# Shaping a nanobody against a Pneumocystis 4'-phosphopantetheinyl transferase domain

The target was a 4'-phosphopantetheinyl transferase domain-containing protein from Pneumocystis, possibly just one domain of it.

Target sequence: MIRGIGIDIVCTNRIIKIFERRRTFVEKFCKRILRIDEQNTRPDLNDKNRLIFWICTRWAAKEAAFKAINFKQKLRWKDIQICKYENNQPYIQLWNKGKQAEQMKLSISHDGDYVIAFVIW

Starting nanobody (VHH): EVQLLESGGGEVQPGGSLRLSCAASGFYIDFYSTSWYRQAPGKQREWVSEIDADGNIKYAESVKGRFTISRDNAKNTLYLQMSSLRAEDTAVYYCAKSETPDPDSPPGHWGQGTLVTVKP

The two are predicted to dock like this:
Amino acid sequence: MIRGIGIDIVCTNRIIKIFERRRTFVEKFCKRILRIDEQNTRPDLNDKNRLIFWICTRWAAKEAAFKAINFKQKLRWKDIQICKYENNQPYIQLWNKGKQAEQMKLSISHDGDYVIAFVIW
Amino acid sequence: EVQLLESGGGEVQPGGSLRLSCAASGFYIDFYSTSWYRQAPGKQREWVSEIDADGNIKYAESVKGRFTISRDNAKNTLYLQMSSLRAEDTAVYYCAKSETPDPDSPPGHWGQGTLVTVKP
Repeated sequence: MIRGIGIDIVCTNRIIKIFERRRTFVEKFCKRILRIDEQNTRPDLNDKNRLIFWICTRWAAKEAAFKAINFKQKLRWKDIQICKYENNQPYIQLWNKGKQAEQMKLSISHDGDYVIAFVIW
Repeated sequence: EVQLLESGGGEVQPGGSLRLSCAASGFYIDFYSTSWYRQAPGKQREWVSEIDADGNIKYAESVKGRFTISRDNAKNTLYLQMSSLRAEDTAVYYCAKSETPDPDSPPGHWGQGTLVTVKP
């Protein structure tokens, strides 16, 4: 039973421009939106392309999750964890008051300068 | 779709008060920085006040002590309480949402604006 769907698209050039303008952007952005366990998966800061893509996929996925819930319950950025199965297929683990809650289906695609995330609740 | 709908503008005498509202939809108002800007006739749009996702508040020096920004997360609405209004406060006031969740992110979405006129 599908309770909602959400989709989000992020232009990587927007994040690149902010990163070039402000050196601390990556650290502050990640601390605001990512859980500690997600932050520990961060690529090398010297690998700019991987870093930007890593940020954009997580941002798009969390935005898509908010849309899938359609604002029917209050989520925080850190209540949403982007995870992978052993076969590298991504999914979302929701958290509630420090405990694992339900999971959501997640699909990510990219082409050129765009990342798209699709979430099913 | 992100939407920002300002209201509460009008005419007021010097020293008067107005409260502006900005009804937000398409995002949680406390997940991004939200801010007020204003544009007087023939001038560039200028920043007035901001409340970030954590609730930290900043004001332009020209409005400190006279304007108060606040939000109601349950109504997903941003407010600007304006007091001790002066002729130079006459402007179209805009509500804005930051482009990214980072508190220093520039505006990415704008409302249509609401006119505030302070009569001499």

The site was largely helical. It combined hydrophobic target residues, including Phe25, Phe29, Trp59, Phe66 and Trp77, with charged ones such as Lys28, Arg32 and Glu63, while a loop supplied Phe71, Lys74, Leu75 and Arg76. Numbering is sequential along each chain and follows no antibody scheme.

All structures and outcomes here were computed, and no affinity was measured. Each round made one mutation in the template, meaning the best design so far. The first template was the starting nanobody, which could not be placed on the target with confidence.

## 1. T100V

Predicted binding for the T100V variant, altered in CDR3, seemed level with the template. Valine replaced threonine's hydroxyl with a methyl group and lay against target Ile18 and Trp59. Although this gave a defined pose, it brought no clear advantage, and Thr100 stayed.

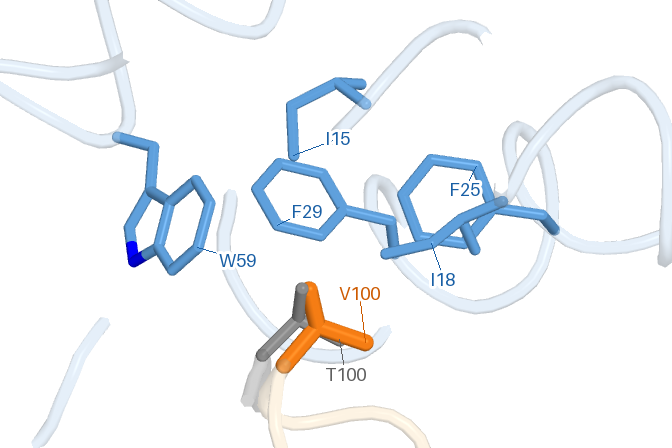
T100V near target Ile18 and Trp59, with the old side chain gray, the new one orange and target residues blue. Each close-up shows one of several predicted models, with close polar atoms joined by dashes; the text goes by what most predictions agree on, which may be fewer bonds.

## 2. P101V

The short version for P101V, in CDR3: weaker predicted binding. Neither design had a reliable pose, so contacts could not explain the drop. Proline restricts the backbone, and removing it may have loosened the loop.

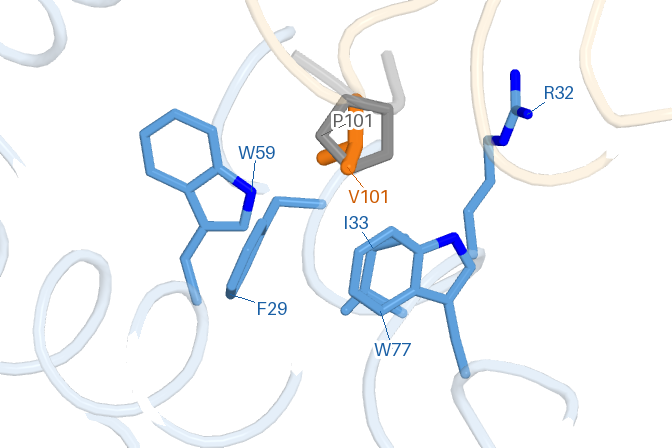
P101V with target Phe29, Ile33, Trp59 and Trp77.

## 3. Y32F

With Y32F in CDR1, the nanobody was expected to bind less well. The mutation removed only a hydroxyl, which suggested a use for that group, but the poses were too uncertain to identify a partner.

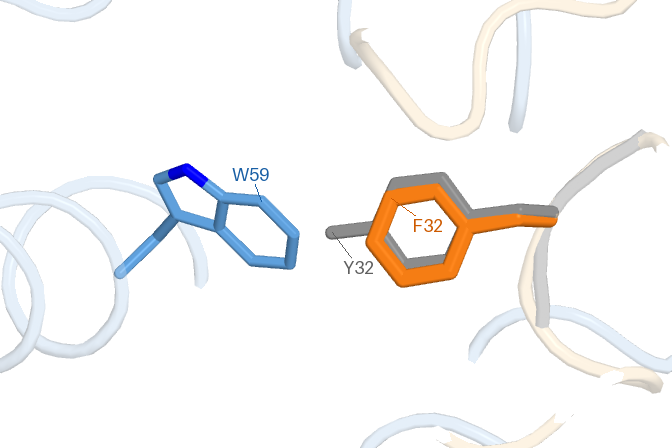
Y32F beside target Trp59, with the old binder laid onto the new pose.

## 4. P101L

Modelled binding for P101L seemed weaker than for the template. Leucine offered CDR3 a longer hydrophobic side chain than valine, yet the pose remained unsettled. Extra reach apparently did not make up for losing the proline ring.

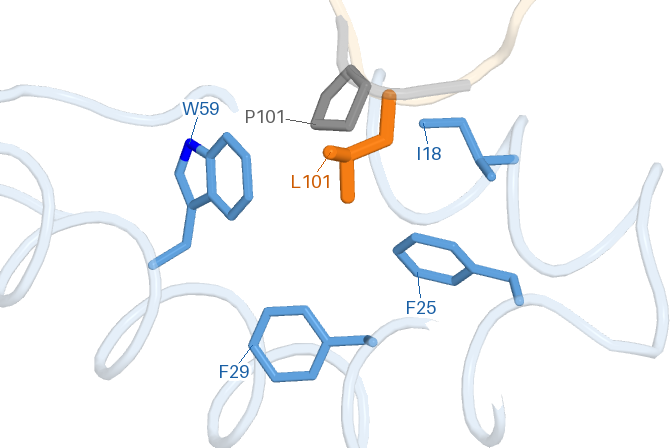
P101L among target Ile18, Phe25, Phe29 and Trp59, with the old binder superimposed on the new pose.

## 5. P101F

For P101F, the prediction in brief was worse binding. An aromatic ring might seem suited to so aromatic a site, but no dependable pose emerged. Its bulk, or again a freer backbone, may have been responsible.

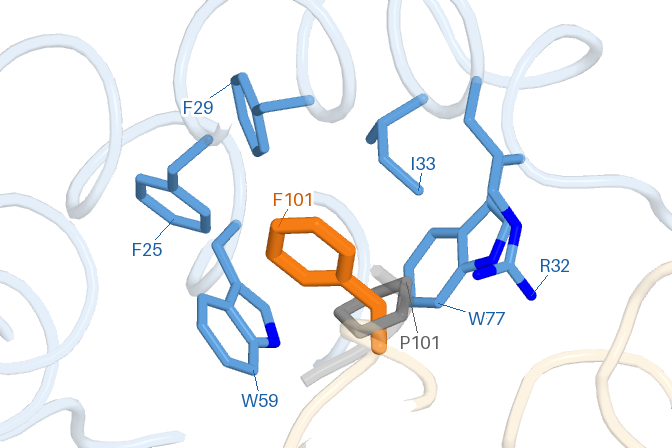
P101F with target Phe25, Phe29, Trp59 and Trp77.

## 6. Y28D

Once Y28D was made in CDR1, the nanobody was predicted to bind worse. A broad aromatic side chain became a short, charged one that is costly to bury. Lost packing was a possible cause, though there were no trustworthy contacts to confirm it.

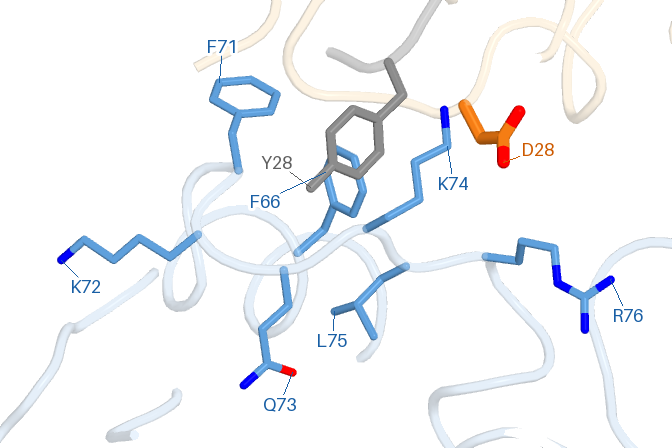
Y28D with target Phe66 and the stretch from Phe71 to Arg76.

## 7. D54W

Computed binding strength for D54W, in CDR2, fell below the template's. The binder's placement was still unresolved. Trading a negative charge for a bulky ring may have been a poor match for a site rich in arginine and lysine.

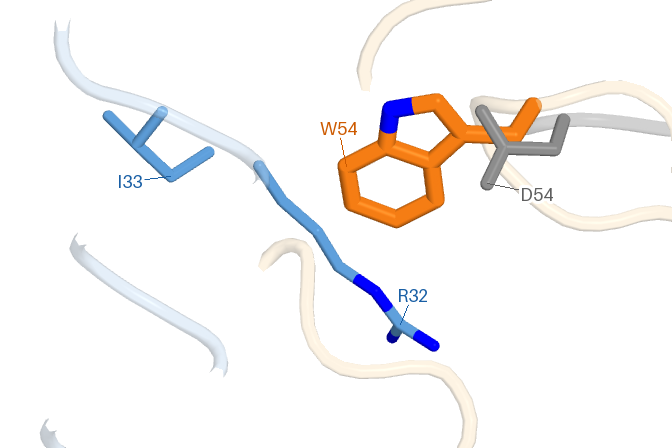
D54W beside target Arg32 and Ile33.

## 8. P101Q

The short version for P101Q: binding was expected to weaken. Polar glutamine, like the three hydrophobic replacements, gave no reliable pose. Such different side chains all faring worse suggested that proline's own shape mattered.

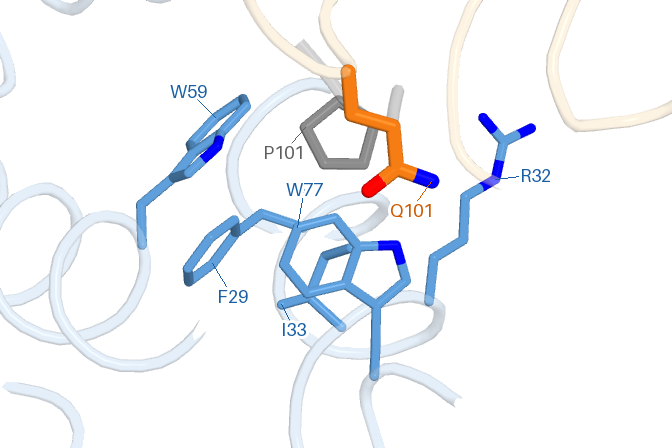
P101Q with target Phe29, Arg32, Trp59 and Trp77.

## 9. G26F

With G26F in CDR1, the nanobody was predicted to bind about equally well. The variant had a defined pose, with the new ring resting on target Phe71. That contact did not translate into a gain, so the starting design remained the template.

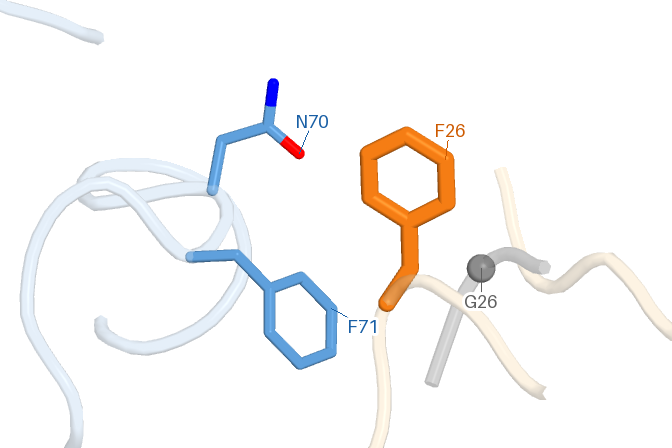
G26F beside target Asn70 and Phe71.

## 10. F31V

Predicted binding for F31V, in CDR1, was far stronger than for the template. Where the Phe31 design had no settled placement, Val31 packed against target Phe66 and Trp77, and its backbone hydrogen-bonded to Trp77. A compact hydrophobic side chain probably let the loop seat properly against these rings. F31V was carried forward.

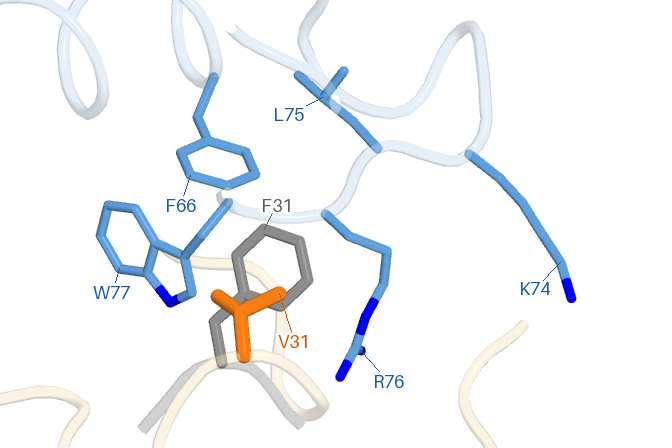
F31V with target Phe66, Leu75, Arg76 and Trp77.

## 11. D30W

For D30W, also in CDR1, the prediction in brief was better binding. Asp30 had made a salt bridge and a backbone hydrogen bond with target Arg76. Trp30 gave up the salt bridge, but lay against target Phe71, Lys74 and Arg76 and hydrogen-bonded to the backbone of Leu75.

Lysine and arginine have long hydrocarbon stems, so a basic loop can also offer a packing surface. Covering it was apparently worth more than the charge pair. D30W joined the template.

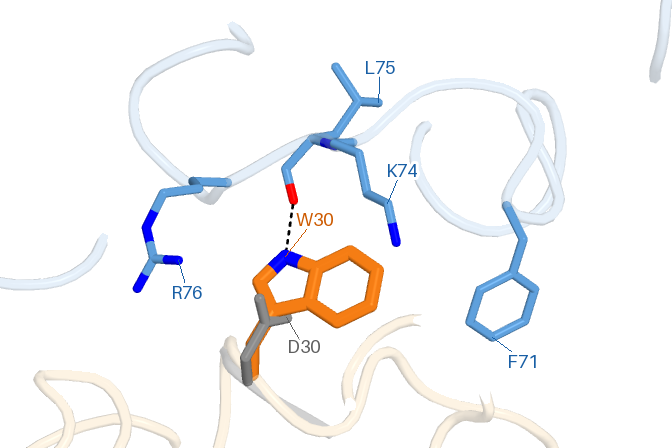
D30W with target Phe71, Lys74, Leu75 and Arg76.

## 12. S33D

With S33D in CDR1, the nanobody was expected to bind better. Ser33 had no consistent partner, whereas Asp33 formed a salt bridge with target Arg32, the likeliest source of the gain.

Other contacts shifted too. Binder Tyr32 gained packing on target Glu63, and binder Asp102 replaced Thr100 against target Phe25. Binder Glu99 left target Ile18 and Arg21 to pair with Arg14. The template now carried F31V, D30W and S33D.

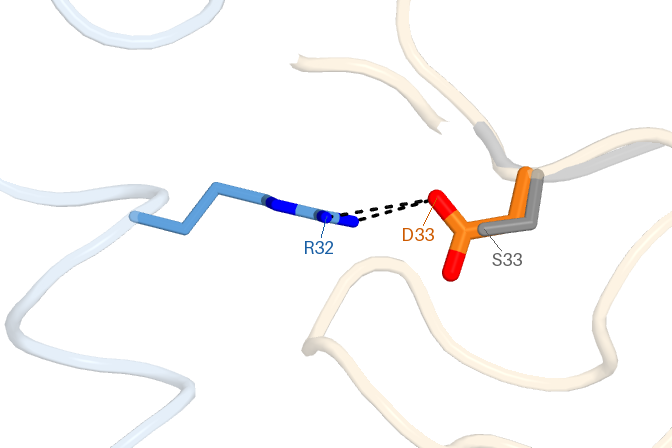
S33D beside target Arg32.

## 13. Y32F

Modelled binding for Y32F, retried on this template, was far weaker. Tyr32 had hydrogen-bonded to target Trp59 and Glu63 while packing against Glu63 and Trp77. Phe32 kept the packing but lost the hydrogen bonds. Removing the hydroxyl with nothing in its place probably left those polar groups poorly satisfied.

Binder Glu99 also moved from target Arg14 back to Ile18 and Arg21, and binder Thr100 met target Ile18. Tyr32 stayed.

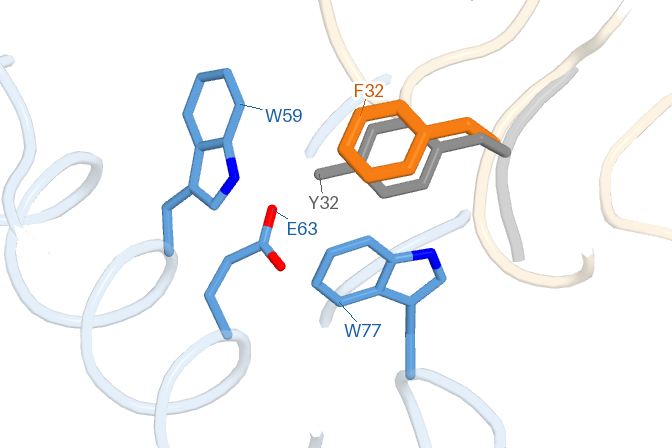
Y32F with target Trp59, Glu63 and Trp77.

## 14. V31F

The short version for V31F, which restored the starting residue: much worse predicted binding. Phe31 kept valine's contacts with target Phe66 and Trp77 and added Leu75 and Arg76. Meanwhile, binder Glu99 exchanged target Arg14 for Ile18 and Arg21, and binder Thr100 returned to target Phe25.

Touching more residues did not mean fitting better. The larger ring may have disturbed how the binder sat, although the contacts alone did not establish this. Val31 was kept.

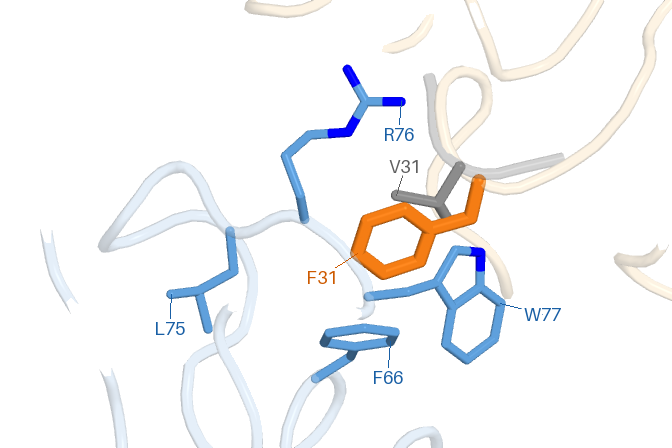
V31F with target Phe66, Leu75, Arg76 and Trp77.

## 15. Y32W

With Y32W, the nanobody was predicted to bind about as well as the template. Trp32 still lay against target Trp77, but lost tyrosine's hydrogen bonds and its packing on Glu63. Binder Val31 gained contact with target Arg76, and binder Glu99 switched from target Arg14 to Arg21.

Those hydrogen bonds were therefore not indispensable. The larger indole perhaps compensated through a different fit that phenylalanine could not achieve. The template was unchanged.

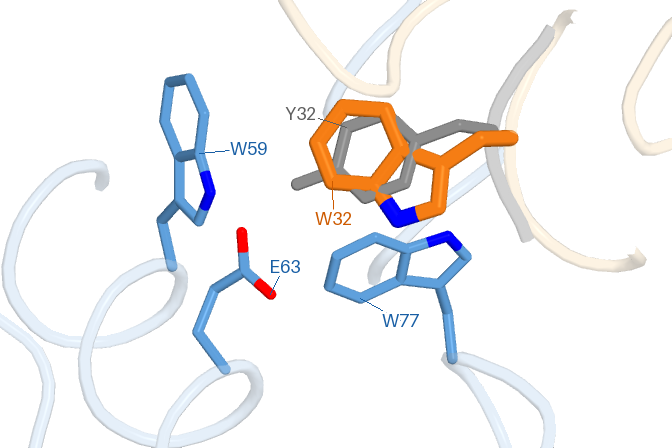
Y32W with target Trp59, Glu63 and Trp77.

## 16. D104T

Computed binding for D104T, in CDR3, seemed level with the template. The salt bridge from Asp104 to target Lys28 became a hydrogen bond from Thr104, suggesting that a neutral polar partner was enough there. Asp104 was retained.

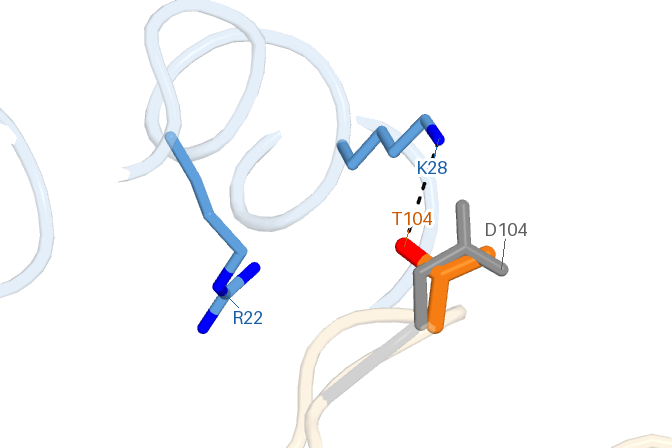
D104T with target Arg22 and Lys28.

## The final design

The best design was the template from round 12, carrying D30W, F31V and S33D. It was predicted to bind far better than the start, with a confidently modelled interface.

Final sequence: EVQLLESGGGEVQPGGSLRLSCAASGFYIWVYDTSWYRQAPGKQREWVSEIDADGNIKYAESVKGRFTISRDNAKNTLYLQMSSLRAEDTAVYYCAKSETPDPDSPPGHWGQGTLVTVKP

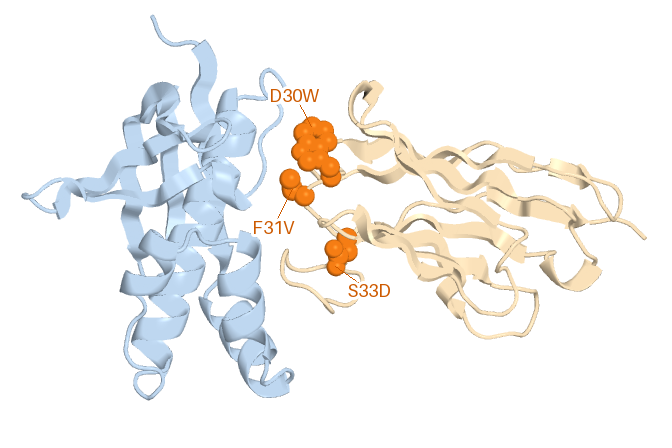
The whole final complex, with the target pale blue, the binder pale orange and the side chains that differ from the start as orange spheres.

## What this target wants from a binder

The predictions favored a closely fitted CDR1. That meant tryptophan at binder position 30 to cover the target loop from Phe71 to Arg76, compact valine at 31 against target Phe66 and Trp77, and aspartate at 33 to pair with target Arg32. Position 32 accepted either tyrosine, hydrogen-bonded to target Trp59 and Glu63, or tryptophan.

Unchanged residues completed the modelled interface. Binder Tyr28 lay against target Phe66 and Phe71, and binder Asp54 also paired with target Arg32. In CDR3, Pro101 sat among target Phe29, Ile33, Trp59 and Trp77, while binder Glu99, Asp102 and Asp104 met target Arg14, Arg22 and Lys28, respectively. Threonine served about as well at 104.

The predictions argued most strongly against phenylalanine at binder position 31 or 32. They also disfavored Y28D, D54W and every tested replacement of Pro101, although these were tried only on the uncertainly placed starting design. Overall, they favored hydrophobic side chains sized to the target's aromatic surface, supported by acidic partners for several of its basic residues.